Designing a minibinder for S-adenosylmethionine tRNA ribosyltransferase from Enterobacteriaceae

Target sequence: MSDTNYAVIYDLHSHTTASDGLLTPETLVHRAVEMRVGTLAITDHDTTAAIPAAREEISRCGLALNLIPGVEISTVWENHEIHIVGSEY

Starting binder sequence: SFKELMEKLKKVITDARKEDPGITLVEVLKRMAEVIKEANPEAAKKFEKVIEKIEKGEKEVVFTFKFGNGKLIIIIRRRN

The predicted pose of the binder on its target:
């Protein structure tokens, strides 16, 4: 492919219907590819349940997407939010 | 392991609220710093500087730390 250099799009903080996101894991990975995201982290609140489904859909459809499994822990203390986001490469 | 770190950080949050209902944000953050220190003392020193920024009234502070093949991001944000 002969083209100009372009920035690889990273979406490193996303949620699915496994927590409070609007898109299923399957729909999210397709949307990411449509938006030219090359690397996507799924970081649902307190669960990794979406990861197997997202991986399976990527494999099933041959999507050009690097998936990073992750999780988010969120809480409120006084007038502050604390978000702890962990991911593994 | 990275999963153990995440579990310990979650435990700090849940235990702190149960054991001391009046615990302050800064006290909870310092307990988190002790957990981070077990994994990497240099990372804990950087996280303590993040705590200082919160004490000075910064509205949002982000801490990022790499653990082998894992990555930890802690975001502390004032809601108002």

All structures and outcomes described here were computed, not measured.

1. The first design carried p.Lys71Arg and p.Arg78His in the binder's second strand. Lys71 had touched target Tyr89 and hydrogen-bonded to Ser87, backbone to backbone, while Arg78 had rested against target His80. The pair was predicted to be harmless, but without a gain it was dropped. The Tyr89 contact disappeared, while the backbone bond and His80 contact survived, suggesting that neither original side chain was essential.

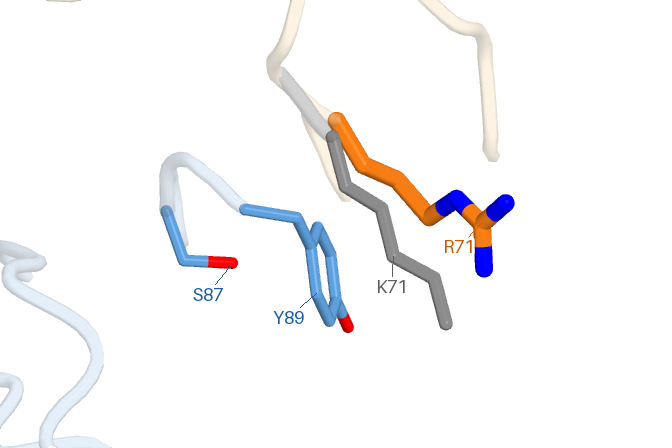
Binder p.Lys71Arg beside target Ser87 and Tyr89, with the old side chain gray, the new one orange and target residues blue. Throughout, dashed lines are the polar contacts of just the one model drawn; the text follows the consensus of the predictions, so the two can differ.

2. Next came p.Arg17Leu in the first helix and p.Asn69Val in a loop. Arg17 had lain against target Trp77 and hydrogen-bonded to Val76's backbone; Asn69 had paired with target Tyr89's backbone. This design was predicted to bind worse and was discarded. Val69 kept its pairing and Leu17 still touched Trp77, but leucine's side chain cannot donate a hydrogen bond, the likeliest cost.

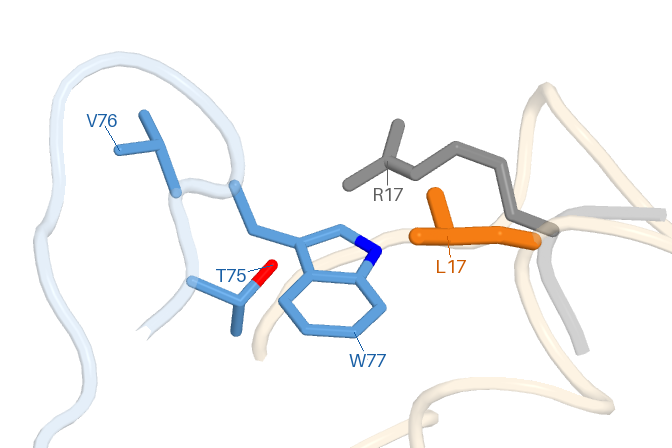
Binder p.Arg17Leu near target Thr75, Val76 and Trp77.

3. Mutations p.Leu9Val and p.Ile76Met altered a first-helix residue touching target Ile84 and a strand residue grazing target His80 and Glu81. Predicted binding hardly changed, and neither was kept. Val9 still reached Ile84 and Met76 met target Ile82, perhaps offsetting losses elsewhere, including binder Lys10's salt bridge to target Asp46.

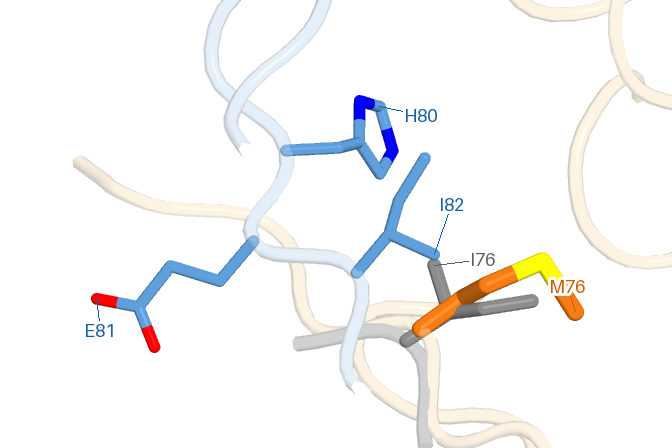
Binder p.Ile76Met with target His80, Glu81 and Ile82.

4. This design combined p.Met6Gly, p.Arg17Gly and p.Arg78Met. In the first helix, Met6 had covered target Ile73, Ile84 and Gly86, and Arg17 had engaged Val76 and Trp77; Arg78 had touched target His80. The result was expected to be a weaker binder and was set aside. Met78 retained His80, but the glycines made little contact, and binder Met32 and Ile74 lost target Ile84. Glycine lacks a side chain and destabilizes helices, so either effect could have contributed.

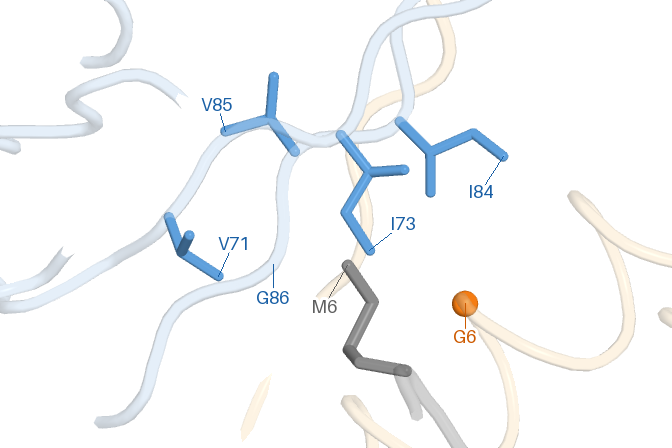
Binder p.Met6Gly facing target Val71, Ile73, Ile84, Val85 and Gly86.

5. Loop mutation p.Ile23Leu accompanied p.Arg77Leu. Ile23 had leaned on target Trp77; binder Arg77 had formed a salt bridge and backbone bond with target Glu81, plus a hydrogen bond to His83. Both were predicted to be tolerated, though neither was adopted. Leu23 traded its packing for a backbone hydrogen bond to Trp77, and Leu77 kept only the backbone bond, suggesting that the charge was dispensable.

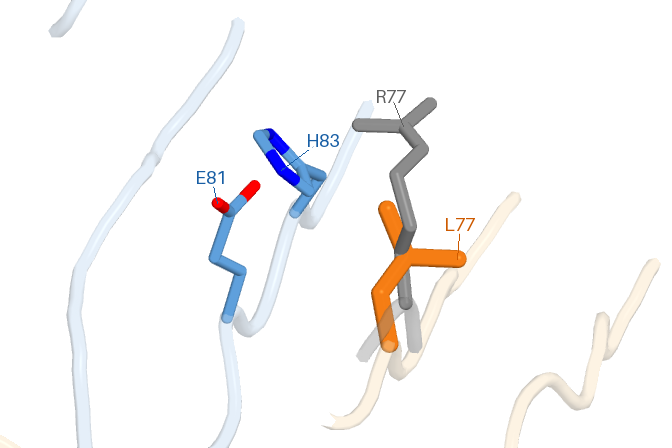
Binder p.Arg77Leu opposite target Glu81 and His83.

6. Here p.Leu25Lys in the second helix joined p.Ile54Tyr in the third and p.Asn80Tyr at the binder's end. Leu25 had touched target Trp77, His80 and Ile82, and bonded through its backbone to Glu78. Ile54 had brushed target His80, while Asn80 had lacked a steady partner. Binding was predicted to stay level, so the starting design remained. Lys25 held only His80, but Tyr54 hydrogen-bonded to that histidine and Tyr80 touched target Asn79, possibly compensating.

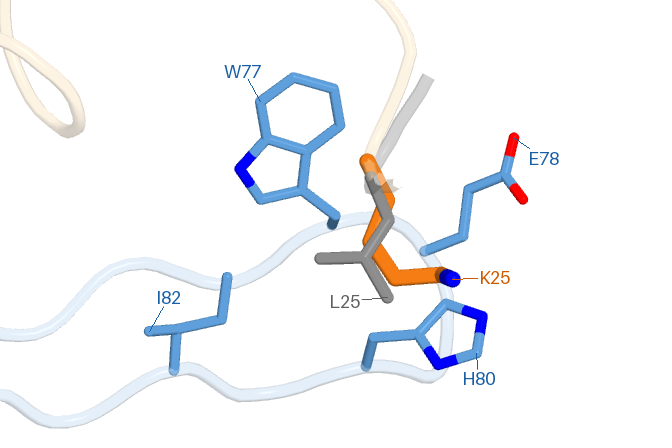
Binder p.Leu25Lys among target Trp77, Glu78, His80 and Ile82.

7. Mutations p.Phe2Leu, p.Arg17Lys and p.Asn69Ser replaced Phe2, which had spanned target Gly86, Ser87 and Glu88 from the first helix, and the binder's links to target Val76 and Tyr89. They were predicted to be harmless and were not retained. Leu2 lost Ser87, Ser69 preserved its backbone pairing, and Lys17 touched Trp77 while hydrogen-bonding to target Thr75. Unlike leucine or glycine, lysine offers a side-chain donor, which may explain the difference at position 17.

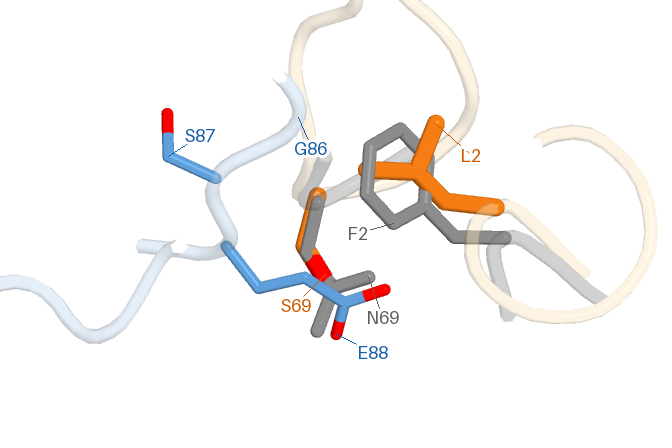
Binder p.Phe2Leu and p.Asn69Ser, shown with target Gly86, Ser87 and Glu88.

8. With p.Leu25Ile and p.Leu72Ala, the design changed the leucine beside target Trp77, Glu78, His80 and Ile82, and a strand leucine skimming target Ile84 and Val85. It was predicted to bind about equally and was left behind. Ile25 kept His80 and Ile82, and Ala72 remained marginal. Shortening Leu72 probably cost little because it had touched so little.

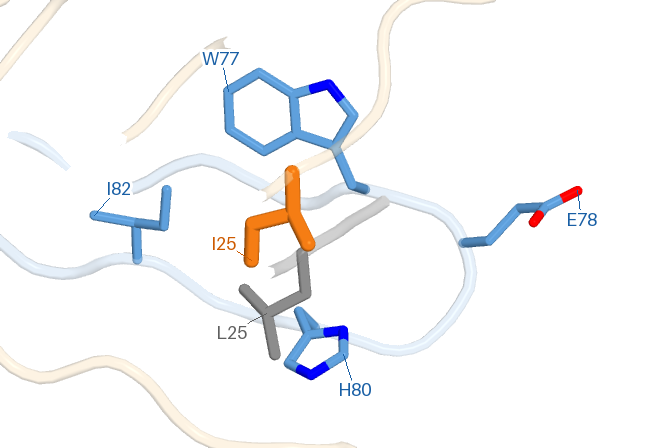
Binder p.Leu25Ile beside target Trp77, Glu78, His80 and Ile82.

9. The same lightly engaged leucine underwent p.Leu72Ile, alongside p.Arg77Asn at the arginine linking target Glu81 and His83. These mutations were predicted to be tolerated, and the best design so far stood. Ile72 stayed peripheral, while Asn77 retained just the backbone bond to Glu81, again implying that strand pairing mattered more than charge.

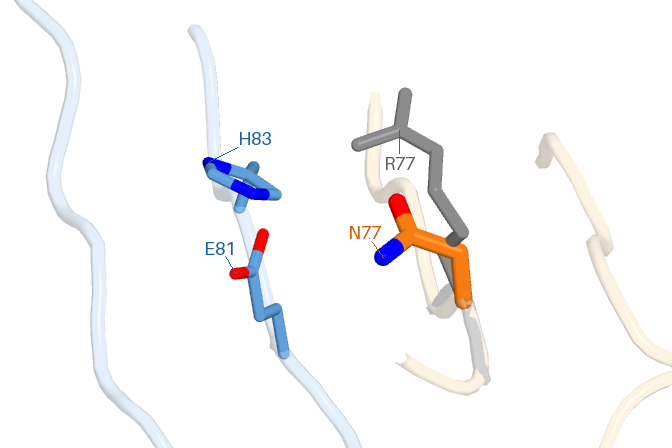
Binder p.Arg77Asn facing target Glu81 and His83.

10. Mutation p.Phe2Leu returned, at the residue over target Gly86 through Glu88, with p.Val28Thr at a second-helix residue touching target Trp77. No real change in binding was predicted, and both were dropped. Each replacement preserved its contacts, threonine presumably because it resembles valine in shape.

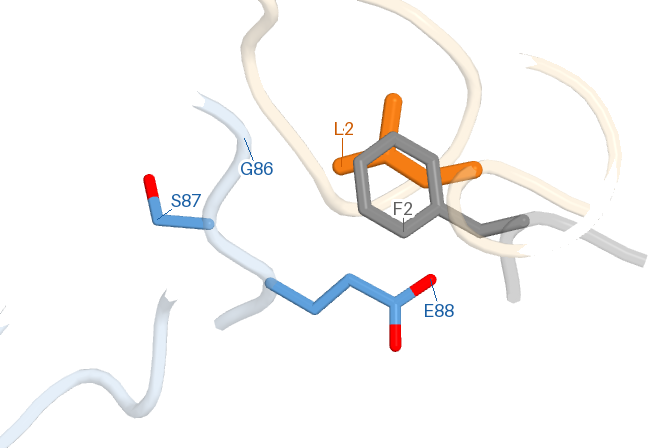
Binder p.Phe2Leu over target Gly86, Ser87 and Glu88.

11. Two strand positions changed through p.Leu72Pro and p.Arg77Met; the originals had grazed target Ile84 and Val85 and bonded to Glu81 and His83, respectively. The combination was predicted to be severely damaging and was rejected. No reliable bound arrangement emerged, leaving no contacts to interpret. Since position 77 had accepted leucine and asparagine, proline was the likelier cause: its rigid ring and missing amide hydrogen could distort the strand that pairs with the target.

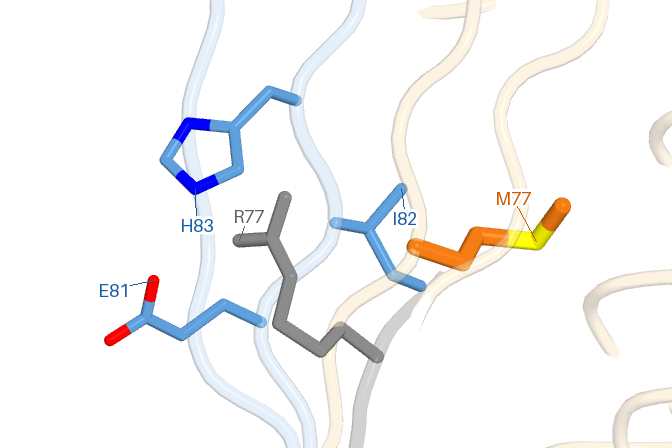
Binder p.Arg77Met with target Glu81, Ile82 and His83.

12. This design introduced p.Lys3Arg, p.Val28Phe and p.Ile75Thr. Lys3, in the first helix, had made no lasting contact, Val28 had touched target Trp77, and strand residue Ile75 had both rested against and backbone-paired with target His83. It was predicted to bind better and became the best design so far. Arg3 formed a salt bridge with target Glu88, Phe28 reached both Trp77 and Ile82, and binder Thr75 kept only the pairing. The larger ring may have covered that hydrophobic patch more fully, although no mutation was tested alone.

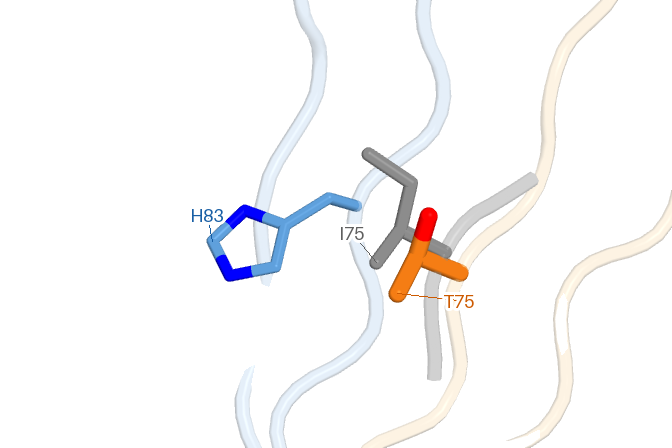
Binder p.Ile75Thr next to target His83.

13. On that background came p.Arg3Leu, p.Ile74Thr and p.Arg78Tyr, replacing the binder residues that had contacted target Glu88, Ile84 and His80, respectively. The design was predicted to bind far more weakly and was abandoned. Leu3 lost the salt bridge and Thr74 only skimmed Ile84, though Tyr78 touched target Asn79 and His80. Putting a smaller, polar residue against hydrophobic Ile84 was a plausible cause, but the mutations could not be separated.

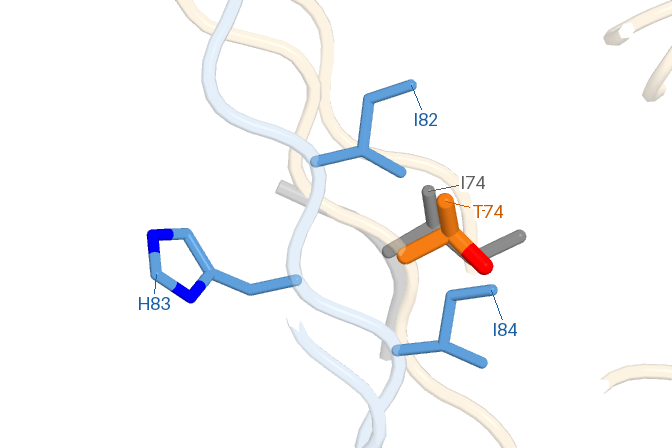
Binder p.Ile74Thr facing target Ile82, His83 and Ile84.

14. Mutations p.Phe2Trp and p.Leu72Phe enlarged Phe2, then touching target Gly86 and Glu88, and Leu72, which had scarcely reached Ile84 and Val85. They were predicted to be advantageous and were carried forward. Trp2 extended to target Pro69, Gly70, Val71 and Ser87, Phe72 settled on Gly86, and binder Met6 gained Val71, Ile73 and Ile84. Glycine leaves room that bulky neighbors may have filled. Binder Arg3 lost its salt bridge, so that bond seemed unnecessary.

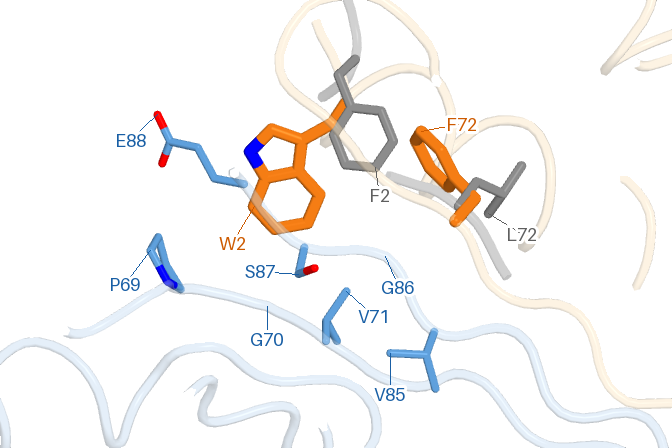
Binder p.Phe2Trp and p.Leu72Phe around target Pro69 to Val71 and Val85 to Glu88.

15. The next design paired p.Trp2Met, at that broad contact, with p.Leu25Val, where leucine had touched target Trp77, Glu78 and His80. Expected to be a stronger binder, it became the best design so far. Met2 kept all of tryptophan's partners except Pro69, Val25 preserved leucine's contacts, and binder Phe28 gained target Thr75. Flexible methionine or compact valine may have eased the fit, but the contacts did not clearly explain the gain.

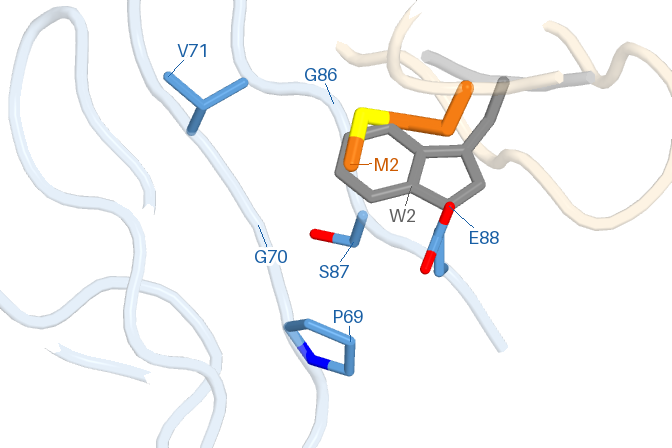
Binder p.Trp2Met against target Pro69 to Val71 and Gly86 to Glu88.

16. Mutations p.Thr24Ser and p.Ile76Leu changed a loop residue resting on target Glu78 and a strand residue now touching target His80 and Ile82. The pair was predicted to be harmless and was not kept. Ser24 largely lost contact and Leu76 held only Ile82, suggesting that the missing contacts contributed little.

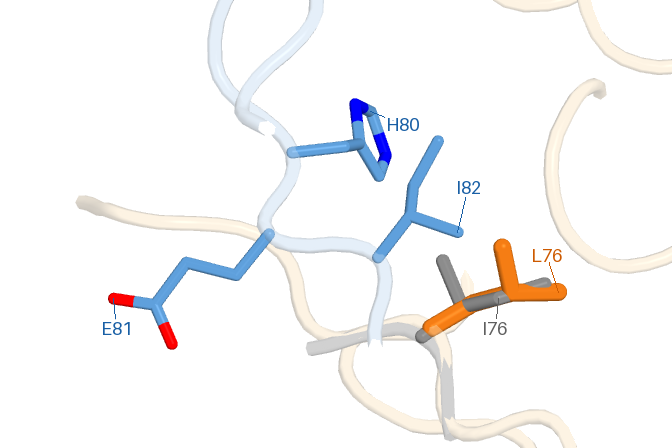
Binder p.Ile76Leu near target His80, Glu81 and Ile82.

Design 15 was the best overall, predicted to bind far better than the start and with a confidently modelled interface. It carried p.Phe2Met, p.Lys3Arg, p.Leu25Val, p.Val28Phe, p.Leu72Phe and p.Ile75Thr.

Final binder sequence: SMRELMEKLKKVITDARKEDPGITVVEFLKRMAEVIKEANPEAAKKFEKVIEKIEKGEKEVVFTFKFGNGKFIITIRRRN

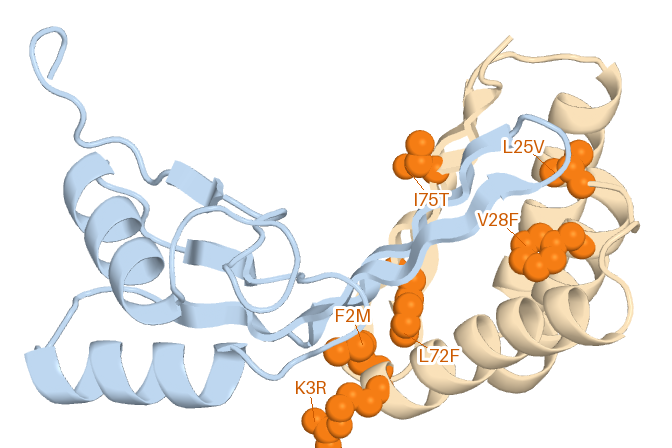
The final complex, with the target pale blue, the binder pale orange and side chains differing from the start as orange spheres.

The predictions favor a binder that pairs along the target's strand from Asn79 to Tyr89, through the backbones of binder positions 69, 71, 73, 75, 77 and 79. Several of these accepted different side chains, and the salt bridge from position 77 appeared optional.

Beside that strand, they favor hydrophobic coverage: Met2, Met6 and Phe72 around target Gly86, Met6 and Ile74 against Ile84, and Phe28 with a compact Val25 around Trp77. Binder position 17 appears to want a long hydrogen-bond donor, arginine or lysine, that can lie on Trp77 and reach Thr75 or Val76. The predictions argue against proline in the pairing strand, glycine at the first helix's contact positions, leucine at 17 and probably threonine at 74. Because mutations were always combined, each preference remains an inference.